User: An asparagine sits in a short loop between helices on my target, the antitoxin Xre/MbcA/ParS-like toxin-binding domain-containing protein from Gammaproteobacteria. How does this antibody Fv meet the surface around it?

Target: MNTHPDLKVLQILGGSNGMRADALIRSGVPLEALENLTKHGVNPVGVGIINARTLRHRKAKGEALSQEEGDHFYRVSRIVVLAESVFGDKEKAARWLAKPQAMFDGLTPLAAVATTPGYVGVEDALQRIHHGFAA

Starting antibody: VH: QVQLVQSGAEVKKPGASVKVSCKASGYTFTDYSINWVRQAPGQGLEWMGDIEPGNGETQYDKKFQGRVTMTRDTSISTAYMELSRLRSDDTAVYYCARDMWRAVIFPVEVVWGQGTTVTVSS VL: DIQMTQSPSFLSASVGDRVTITCRASQGILLNLAWYQQKPEKAPKRLIYAADRLQSGVPSRFSGSGSGTEFTLTISSLQPEDFATYYCQQSLFEPLTFGQGTKLEIK

Here is the predicted structure of the unmutated complex.
């Protein structure tokens, strides 16, 4: 059994097989889905997907993540899934994602994915590692 | 091999200051936070604050704000906690702990120092 | 500040018993909950992080569960070395806060 990366990301967002991630993000990613990121070793509040005060407020009102919050969560989830595949180990992946790196001007990969260009840069870096530049 | 070794016990008078050291070995010191936790006799654990050794940034519990200073010397892989204007209720064991909390990931492993007893008495 | 309340504060049990300790947070903390074990005159030892992830080297008789505001530490079959004080600790909100502790004693 091989789980397709897009399915893994959808599952982290709390979606079911057959859902479109874009549609889920637009309609509101459920707050409890943030727990799935924790299971991958990443702190969703710490990386800035949603701050602690806003999270409490939304839970009290029965609201979901905003579109911007869900989109950020999606970028994080994609980089987490890719890093886990590249390193073959959830803990090694989380550690790499949290380490400041010169190629990101001192940002961690998790900080860099706060923007789309940063996300593209992190994705590129992981793909280069995957294709075996170490010999 | 990862190890935190703290400085020895201290006896202080009220109004004095104490500076506890925490020397790290077996890992890259600047990659992990150092947290300080204290425990008064017969009491529970109390988080005091932390420092990121790579950049020196600190966070303190508000009840220690103004009395605590956390620093580090990266050249000798050592973190420090200084508590001033000591009171008798500052009598406690003070622990350093590596990586108890980090902003962006959940640490896989927490390593504790052996503890430093600070006694404040007149 | 987030208050962490453990129940019970004291627990007397026999070797072989199933033991549960609960921890309640004053507001939701997702899965940002750890369990520590502390024996007399020793530094605490983390057993569980992220509510249910077992620390490497910790026996499988320990397990954690819960999310949000209610969390449980379970020891499925108590061993002599498990008599200690247990603390829960939240890590979502600054300052980090601990429960008051649960002392587990031999009956």
């Amino acid at each position: 059994m091989n789980t397709h990366p897009d399915l893994k990301v959808l599952q982290i967002l709390g979606g079911s097989n057959g859902m479109r991630a874009d549609a889920l993000i637009r309609s509101g990613v459920p707050l409890e889905a943030l727990e799935n990121l924790t299971k991958h070793g990443v702190n969703p509040v710490g990386v800035g997907i949603i701050n602690a005060r806003t999270l409490r407020h939304r839970k009290a009102k029965g609201e979901a993540l905003s579109q911007e919050e869900g989109d950020h969560f999606y970028r994080v989830s994609r980089i987490v899934v890719l890093a886990e595949s590249v390193f073959g180990d959830k803990e090694k992946a989380a550690r790499w994602l949290a380490k400041p790196q010169a190629m990101f001007d001192g940002l961690t990969p998790l900080a860099a994915v706060a923007t789309t260009p940063g996300y593209v840069g992190v994705e590129d870096a992981l793909q280069r590692i995957h294709h075996g530049f170490a010999a | 091999q990862v190890q935190l070794v703290q400085s020895g016990a201290e006896v202080k008078k009220p109004g004095a200051s104490v500076k506890v050291s925490c020397k790290a070995s077996g890992y890259t010191f600047t990659d992990y936070s150092i947290n300080w936790v204290r425990q008064a006799p017969g009491q529970g654990l109390e988080w005091m604050g932390d420092i990121e050794p790579g950049n020196g940034e600190t966070q303190y519990d508000k009840k220690f704000q103004g009395r605590v200073t956390m620093t580090r010397d990266t050249s000798i892989s050592t973190a420090y906690m200084e508590l001033s204007r000591l009171r008798s209720d500052d009598t406690a064991v003070y622990y350093c702990a590596r990586d108890m909390w980090r902003a962006v990931i959940f640490p896989v492993e927490v390593v504790w120092g052996q503890g430093t007893t600070v006694t404040v008495s007149s | 500040d987030i208050q962490m309340t453990q129940s019970p504060s004291f627990l007397s049990a026999s070797v072989g018993d199933r033991v549960t300790i609960t921890c309640r947070a004053s507001q939701g903390i997702l899965l940002n909950l750890a369990w520590y074990q502390q024996k007399p005159e020793k530094a605490p030892k983390r057993l569980i992080y992220a509510a249910d992830r077992l620390q490497s080297g910790v026996p499988s008789r320990f397990s954690g569960s819960g999310s949000g505001t209610e969390f449980t530490l379970t020891i499925s079959s108590l061993q002599p070395e498990d008599f200690a004080t247990y603390y829960c600790q939240q890590s979502l909100f600054e300052p980090l806060t601990f429960g008051q502790g649960t002392k587990l004693e031999i009956k």

Expert: All structures and outcomes here are computed predictions, not laboratory measurements. Numbering is sequential along each chain; H: marks the heavy chain, L: the light chain, and unprefixed residues are the target's.

L:Leu30 rests on Leu34, and L:Leu31 on Glu35, Thr38 and Lys39. CDR-H3, the third heavy-chain binding loop, touches Gly41, Glu91 and Ala98, while CDR-H1 reaches Arg95 and Lys99. Each mutant is built on and compared with the reference, the best design so far.

User: What does L:asparagine 32 to tyrosine do?

Expert: The mutant is less likely to bind, by the model. L:Asn32, in CDR-L1, only grazes Asn43, and with tyrosine there is no reliable binding arrangement. The ring may be too large for this spot. The reference stays.

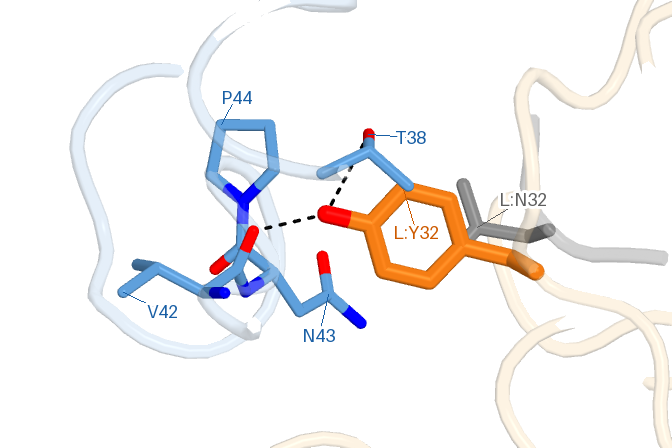
L:asparagine 32 to tyrosine, with the old side chain gray, the new one orange, and target residues, including Thr38 and Asn43, blue. Here and below, any dashes link polar atoms that lie close in one sampled model; the description keeps to bonds found in a majority of the models.

User: And H:phenylalanine 106 to lysine?

Expert: The model makes binding less likely. This CDR-H3 ring lies against Gly41, whose lack of a side chain leaves backbone accessible. The mutant cannot be placed confidently; a flexible, charged lysine probably covers that surface poorly.

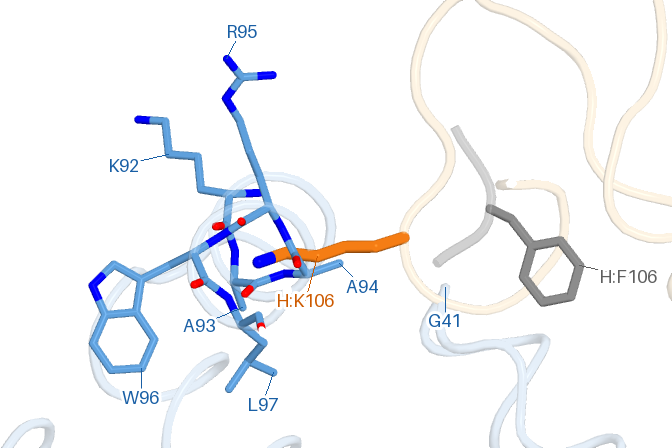
H:phenylalanine 106 to lysine, overlaid on the earlier pose near Gly41 and Ala94.

User: What about H:glycine 54 to tyrosine?

Expert: This mutant is far more likely to bind, by the model, and becomes the reference. The CDR-H2 glycine has no consistent target contact, whereas tyrosine settles against Pro100. Aromatic rings pair well with proline, so the added packing plausibly explains the gain.

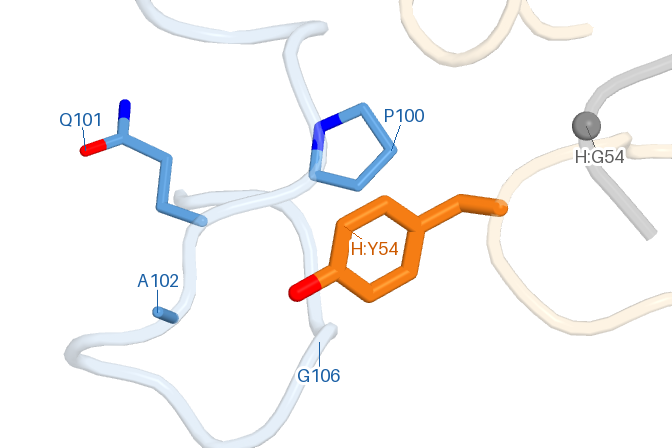
H:glycine 54 to tyrosine, with Pro100 and Gly106.

User: How does L:leucine 31 to phenylalanine fare?

Expert: Binding becomes far less likely in the model. Leucine lies across Glu35, Thr38 and Lys39, whose side chains offer nonpolar carbons despite their polar groups. Phenylalanine yields no dependable pose, perhaps because its rigid ring cannot follow that helical surface.

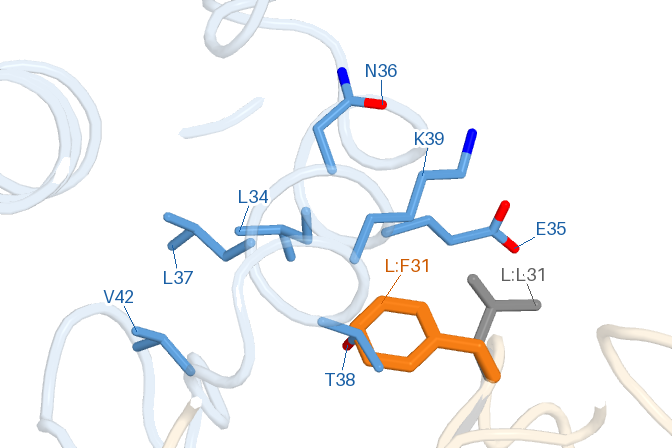
L:leucine 31 to phenylalanine, overlaid on the earlier pose near Glu35, Thr38 and Lys39.

User: Suppose L:leucine 30 to glycine comes with L:alanine 50 to serine?

Expert: By the model, the pair is far less likely to bind. In the reference, L:Leu30 covers Leu34 and Glu35, while L:Ala50 in CDR-L2 just brushes Thr38. The mutant's placement is uncertain. Losing leucine's packing could be costly, but neither mutation is isolated.

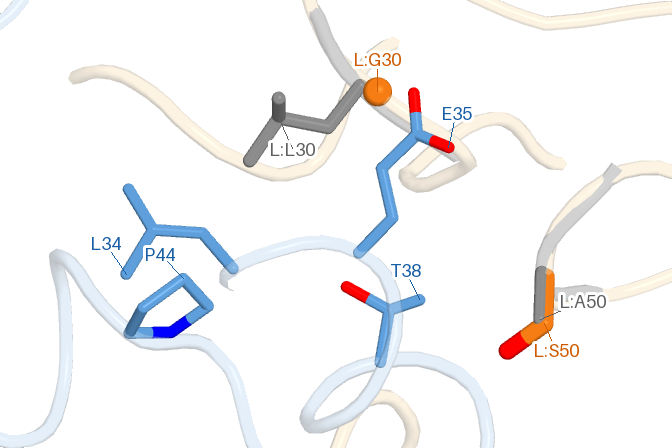
L:leucine 30 to glycine and L:alanine 50 to serine, overlaid on the earlier pose near Leu34 and Thr38.

User: What about H:arginine 102 to leucine with H:proline 107 to leucine?

Expert: That mutant is predicted to be less likely to bind. H:Leu102 keeps arginine's hydrogen bond to Asn43, which uses the antibody's backbone. H:Leu107 touches Gly41, where proline touched Glu91. These contacts do not reveal which CDR-H3 mutation hurts.

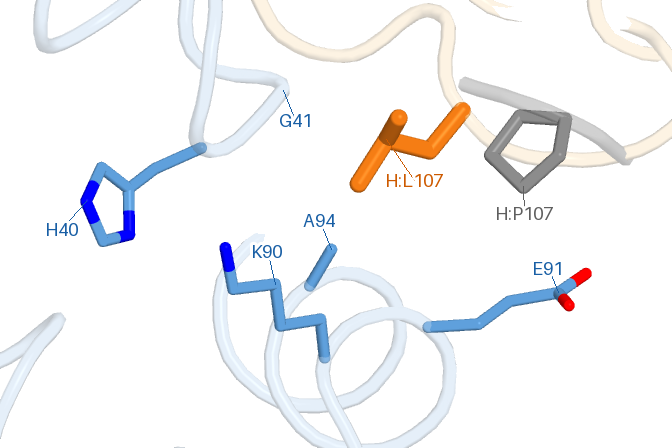
H:proline 107 to leucine, with Gly41 and Glu91.

User: And H:aspartate 31 to tyrosine with H:proline 107 to arginine?

Expert: The model rates binding far less likely and finds no convincing pose. Tyrosine cannot reproduce the salt bridge from H:Asp31 to Lys99, and arginine replaces a compact proline resting on Glu91. Either could matter, and the chance of pairing arginine with glutamate does not rescue the mutant.

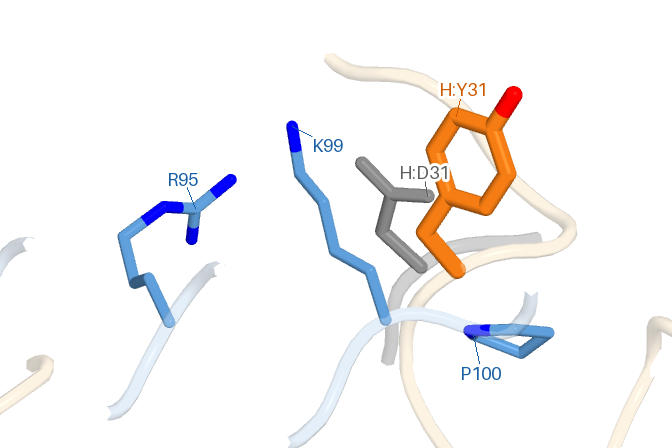
H:aspartate 31 to tyrosine, overlaid on the earlier pose near Arg95 and Lys99.

User: What happens with H:arginine 102 to lysine plus L:leucine 30 to lysine?

Expert: Together they make binding far less likely, by the model. The original residues supply a backbone hydrogen bond to Asn43 and packing against Leu34 and Glu35, respectively. The new contacts are uncertain. A charge beside nonpolar Leu34 may be unfavorable, though the two effects cannot be separated.

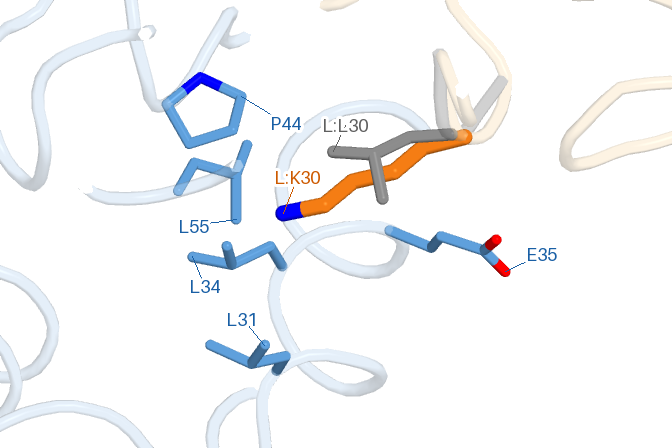
L:leucine 30 to lysine, overlaid on the earlier pose near Leu34 and Glu35.

User: How does L:asparagine 32 to tyrosine fare with H:Tyr54 present?

Expert: It is far less likely to bind than this reference, by the model. Here L:Asn32 hydrogen-bonds to Thr38, and tyrosine again leaves the pose unresolved. Both results suggest that a short polar side chain fits better than a large ring.

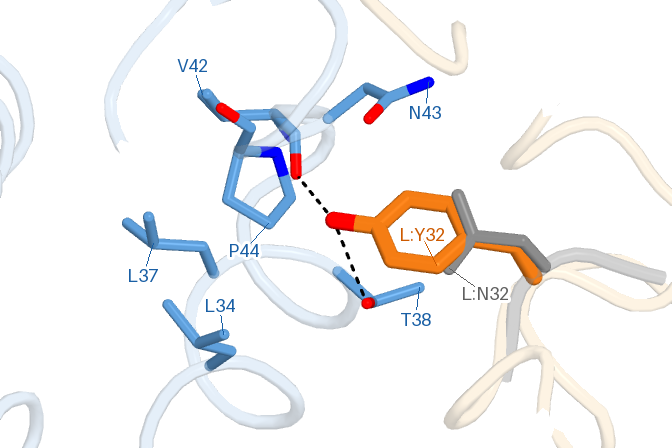
L:asparagine 32 to tyrosine, with Leu37, Thr38 and Asn43.

User: What does L:leucine 30 to arginine do alone?

Expert: Predicted binding is far less likely. No trustworthy arrangement replaces leucine's contacts with Leu34 and Glu35. Although Glu35 offers an opposite charge, this position seems to need nonpolar packing, which also fits the glycine and lysine mutants.

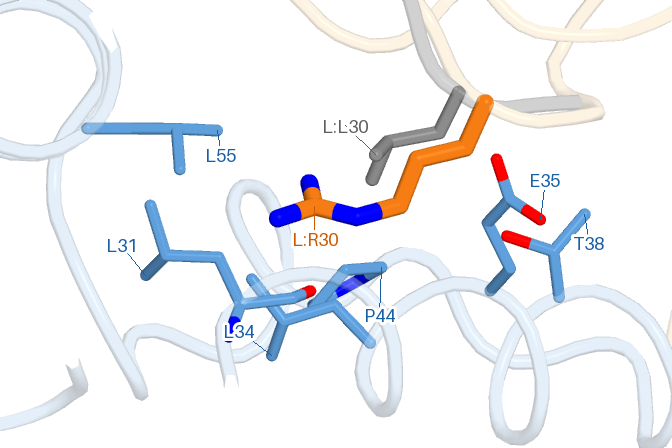
L:leucine 30 to arginine, overlaid on the earlier pose near Leu34, Glu35 and Leu55.

User: And L:leucine 31 to histidine?

Expert: The model finds this mutant far less likely to bind and cannot position it reliably. Histidine, like phenylalanine, puts a flat ring where leucine meets Glu35, Thr38 and Lys39. As the rings differ in polarity, shape is a plausible shared problem.

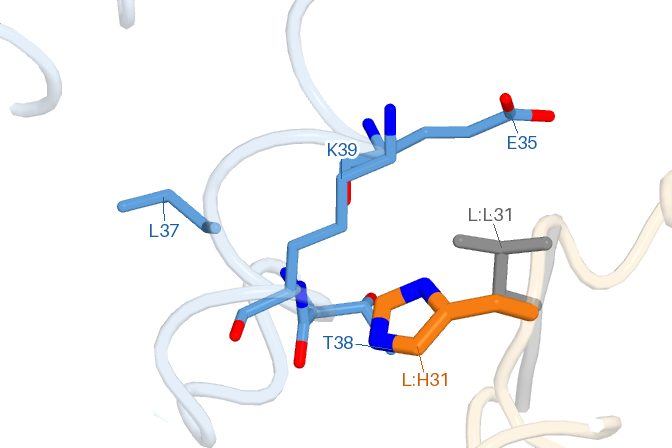
L:leucine 31 to histidine, overlaid on the earlier pose near Glu35, Thr38 and Lys39.

User: What of H:methionine 100 to tryptophan with L:leucine 92 to asparagine?

Expert: This combination is far less likely to bind, by the model. Tryptophan reaches Ala98, whereas methionine has no steady partner, and L:Asn92 in CDR-L3 still touches Val45, though with a more polar group. Elsewhere, the hydrogen bonds from H:Tyr32 to Arg95 and L:Asn32 to Thr38 disappear. Those losses may outweigh the added contact.

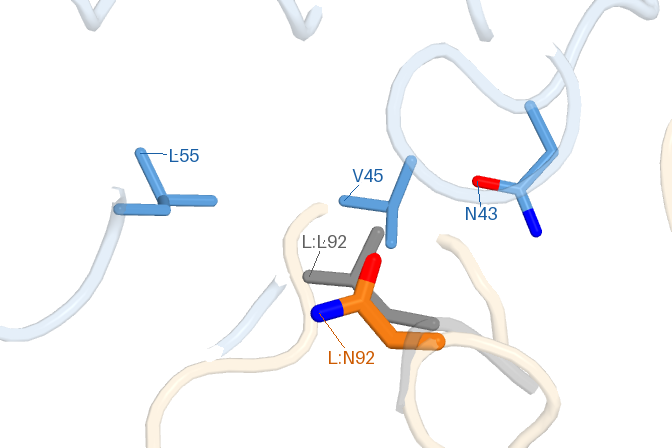
L:leucine 92 to asparagine, with Asn43, Val45 and Leu55.

User: How about H:tyrosine 32 to tryptophan?

Expert: The modelled likelihood of binding is about unchanged, so the reference stays. Both rings lie against Arg95, but only tyrosine hydrogen-bonds to it. Aromatic packing may matter more here than that bond.

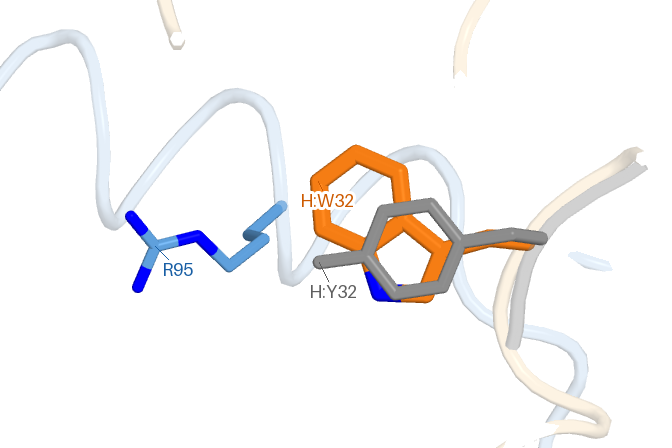
H:tyrosine 32 to tryptophan, with Arg95.

User: What follows from H:alanine 103 to glutamate?

Expert: The mutant becomes far less likely to bind, by the model. H:Ala103 and Asn43 share a hydrogen bond between their backbones, bringing CDR-H3 close to the target loop. Glutamate gives no credible pose, possibly because so close an approach leaves little room for a longer, charged side chain.

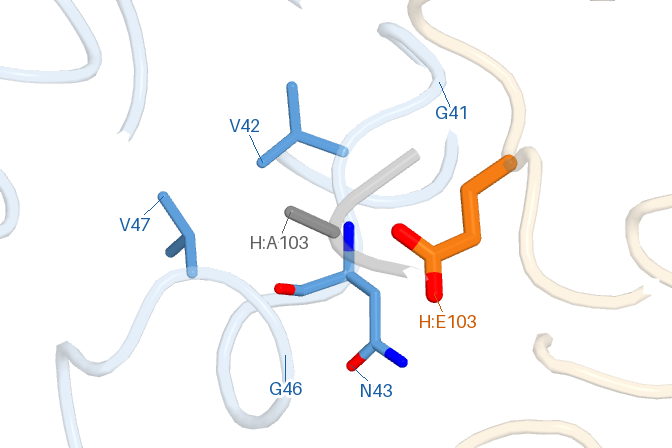
H:alanine 103 to glutamate, overlaid on the earlier pose near Asn43, Gly46 and Val47.

User: And H:tryptophan 101 to leucine with H:alanine 103 to serine?

Expert: Binding is far less likely, according to the model. In the reference, tryptophan leans on Thr108 and alanine bonds to the Asn43 backbone; the mutant's contacts are unresolved. Reduced packing or an awkward hydroxyl could each contribute.

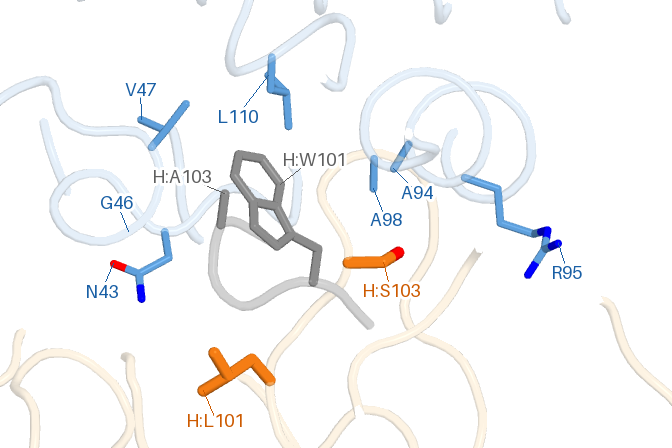
H:tryptophan 101 to leucine and H:alanine 103 to serine, overlaid on the earlier pose near Asn43 and Ala98.

User: What about H:glutamate 52 to phenylalanine with H:proline 107 to glycine?

Expert: The model judges this mutant more likely to bind, and both mutations enter the reference. In CDR-H2, phenylalanine meets Pro100, where glutamate had no lasting contact. Glycine gives up proline's contact with Glu91, while neighboring H:Phe106 gains one with Lys90. Hydrogen bonds from H:Tyr32 to Arg95 and L:Gln27 to Arg56 are lost. Added ring packing or a more flexible loop may help, but neither mutation can take sole credit.

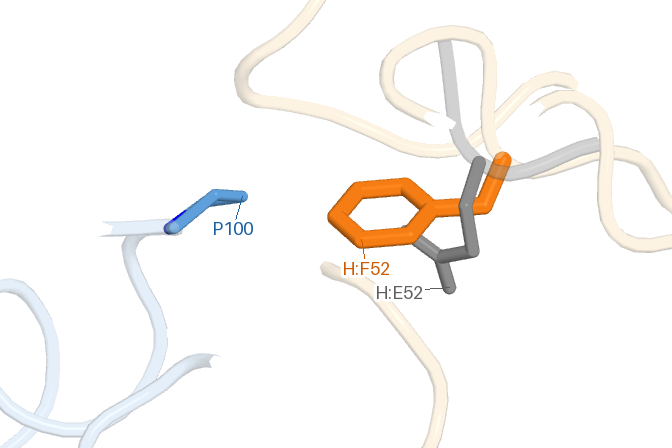
H:glutamate 52 to phenylalanine, with Pro100.

User: How does L:leucine 30 to phenylalanine fare?

Expert: It is more likely to bind, by the model, and becomes the reference. The ring keeps Leu34 and Glu35 and also reaches Thr38, Pro44 and Leu55, apparently filling a largely nonpolar patch more fully.

Elsewhere, H:Val104 gains contact with Ala94, H:Ile105 meets Gly41, and L:Tyr49 hydrogen-bonds to Glu91. The salt bridge from H:Asp31 to Lys99 goes, as do L:Gln27's packing on Arg56 and L:Asn32's hydrogen bond to Thr38.

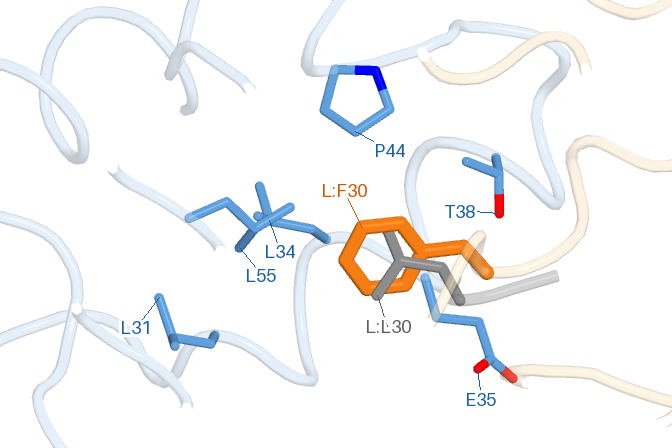
L:leucine 30 to phenylalanine, with Leu34, Pro44 and Leu55.

User: Which design is best overall?

Expert: The current reference, carrying H:Phe52, H:Tyr54, H:Gly107 and L:Phe30. By the model, it is far more likely to bind than the starting antibody, and its interface is predicted with confidence.

Final antibody: VH: QVQLVQSGAEVKKPGASVKVSCKASGYTFTDYSINWVRQAPGQGLEWMGDIFPYNGETQYDKKFQGRVTMTRDTSISTAYMELSRLRSDDTAVYYCARDMWRAVIFGVEVVWGQGTTVTVSS VL: DIQMTQSPSFLSASVGDRVTITCRASQGIFLNLAWYQQKPEKAPKRLIYAADRLQSGVPSRFSGSGSGTEFTLTISSLQPEDFATYYCQQSLFEPLTFGQGTKLEIK

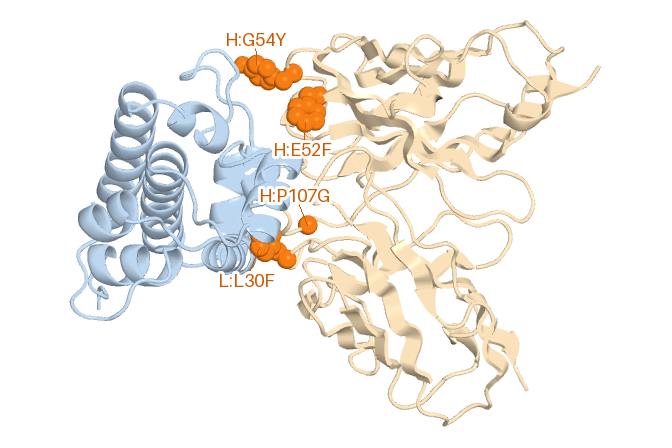
The whole final complex, with the target pale blue, the antibody pale orange, and side chains that differ from the start as orange spheres.

User: What does this target want from a binder?

Expert: The predictions favor backbone hydrogen bonds to Asn43, supplied by H:Arg102, H:Ala103, L:Ser91 and L:Leu92, surrounded by nonpolar packing from H:Trp101, H:Val104, H:Ile105 and H:Phe106. Glu91 takes polar partners, a hydrogen bond from L:Tyr49 and a salt bridge from L:Arg53, although that arginine also lies near the like charge of Lys90.

Aromatic rings are favored at H:Tyr54, against Pro100, and at L:Phe30, against Leu34, Pro44 and Leu55. H:Phe52 and H:Gly107 are supported only as a pair. Elsewhere the predictions favor keeping branched L:Leu31, short polar L:Asn32 and small H:Ala103. They argue against rings in place of L:Leu31 or L:Asn32, positive charges in place of L:Phe30 or H:Phe106, and glutamate in place of H:Ala103.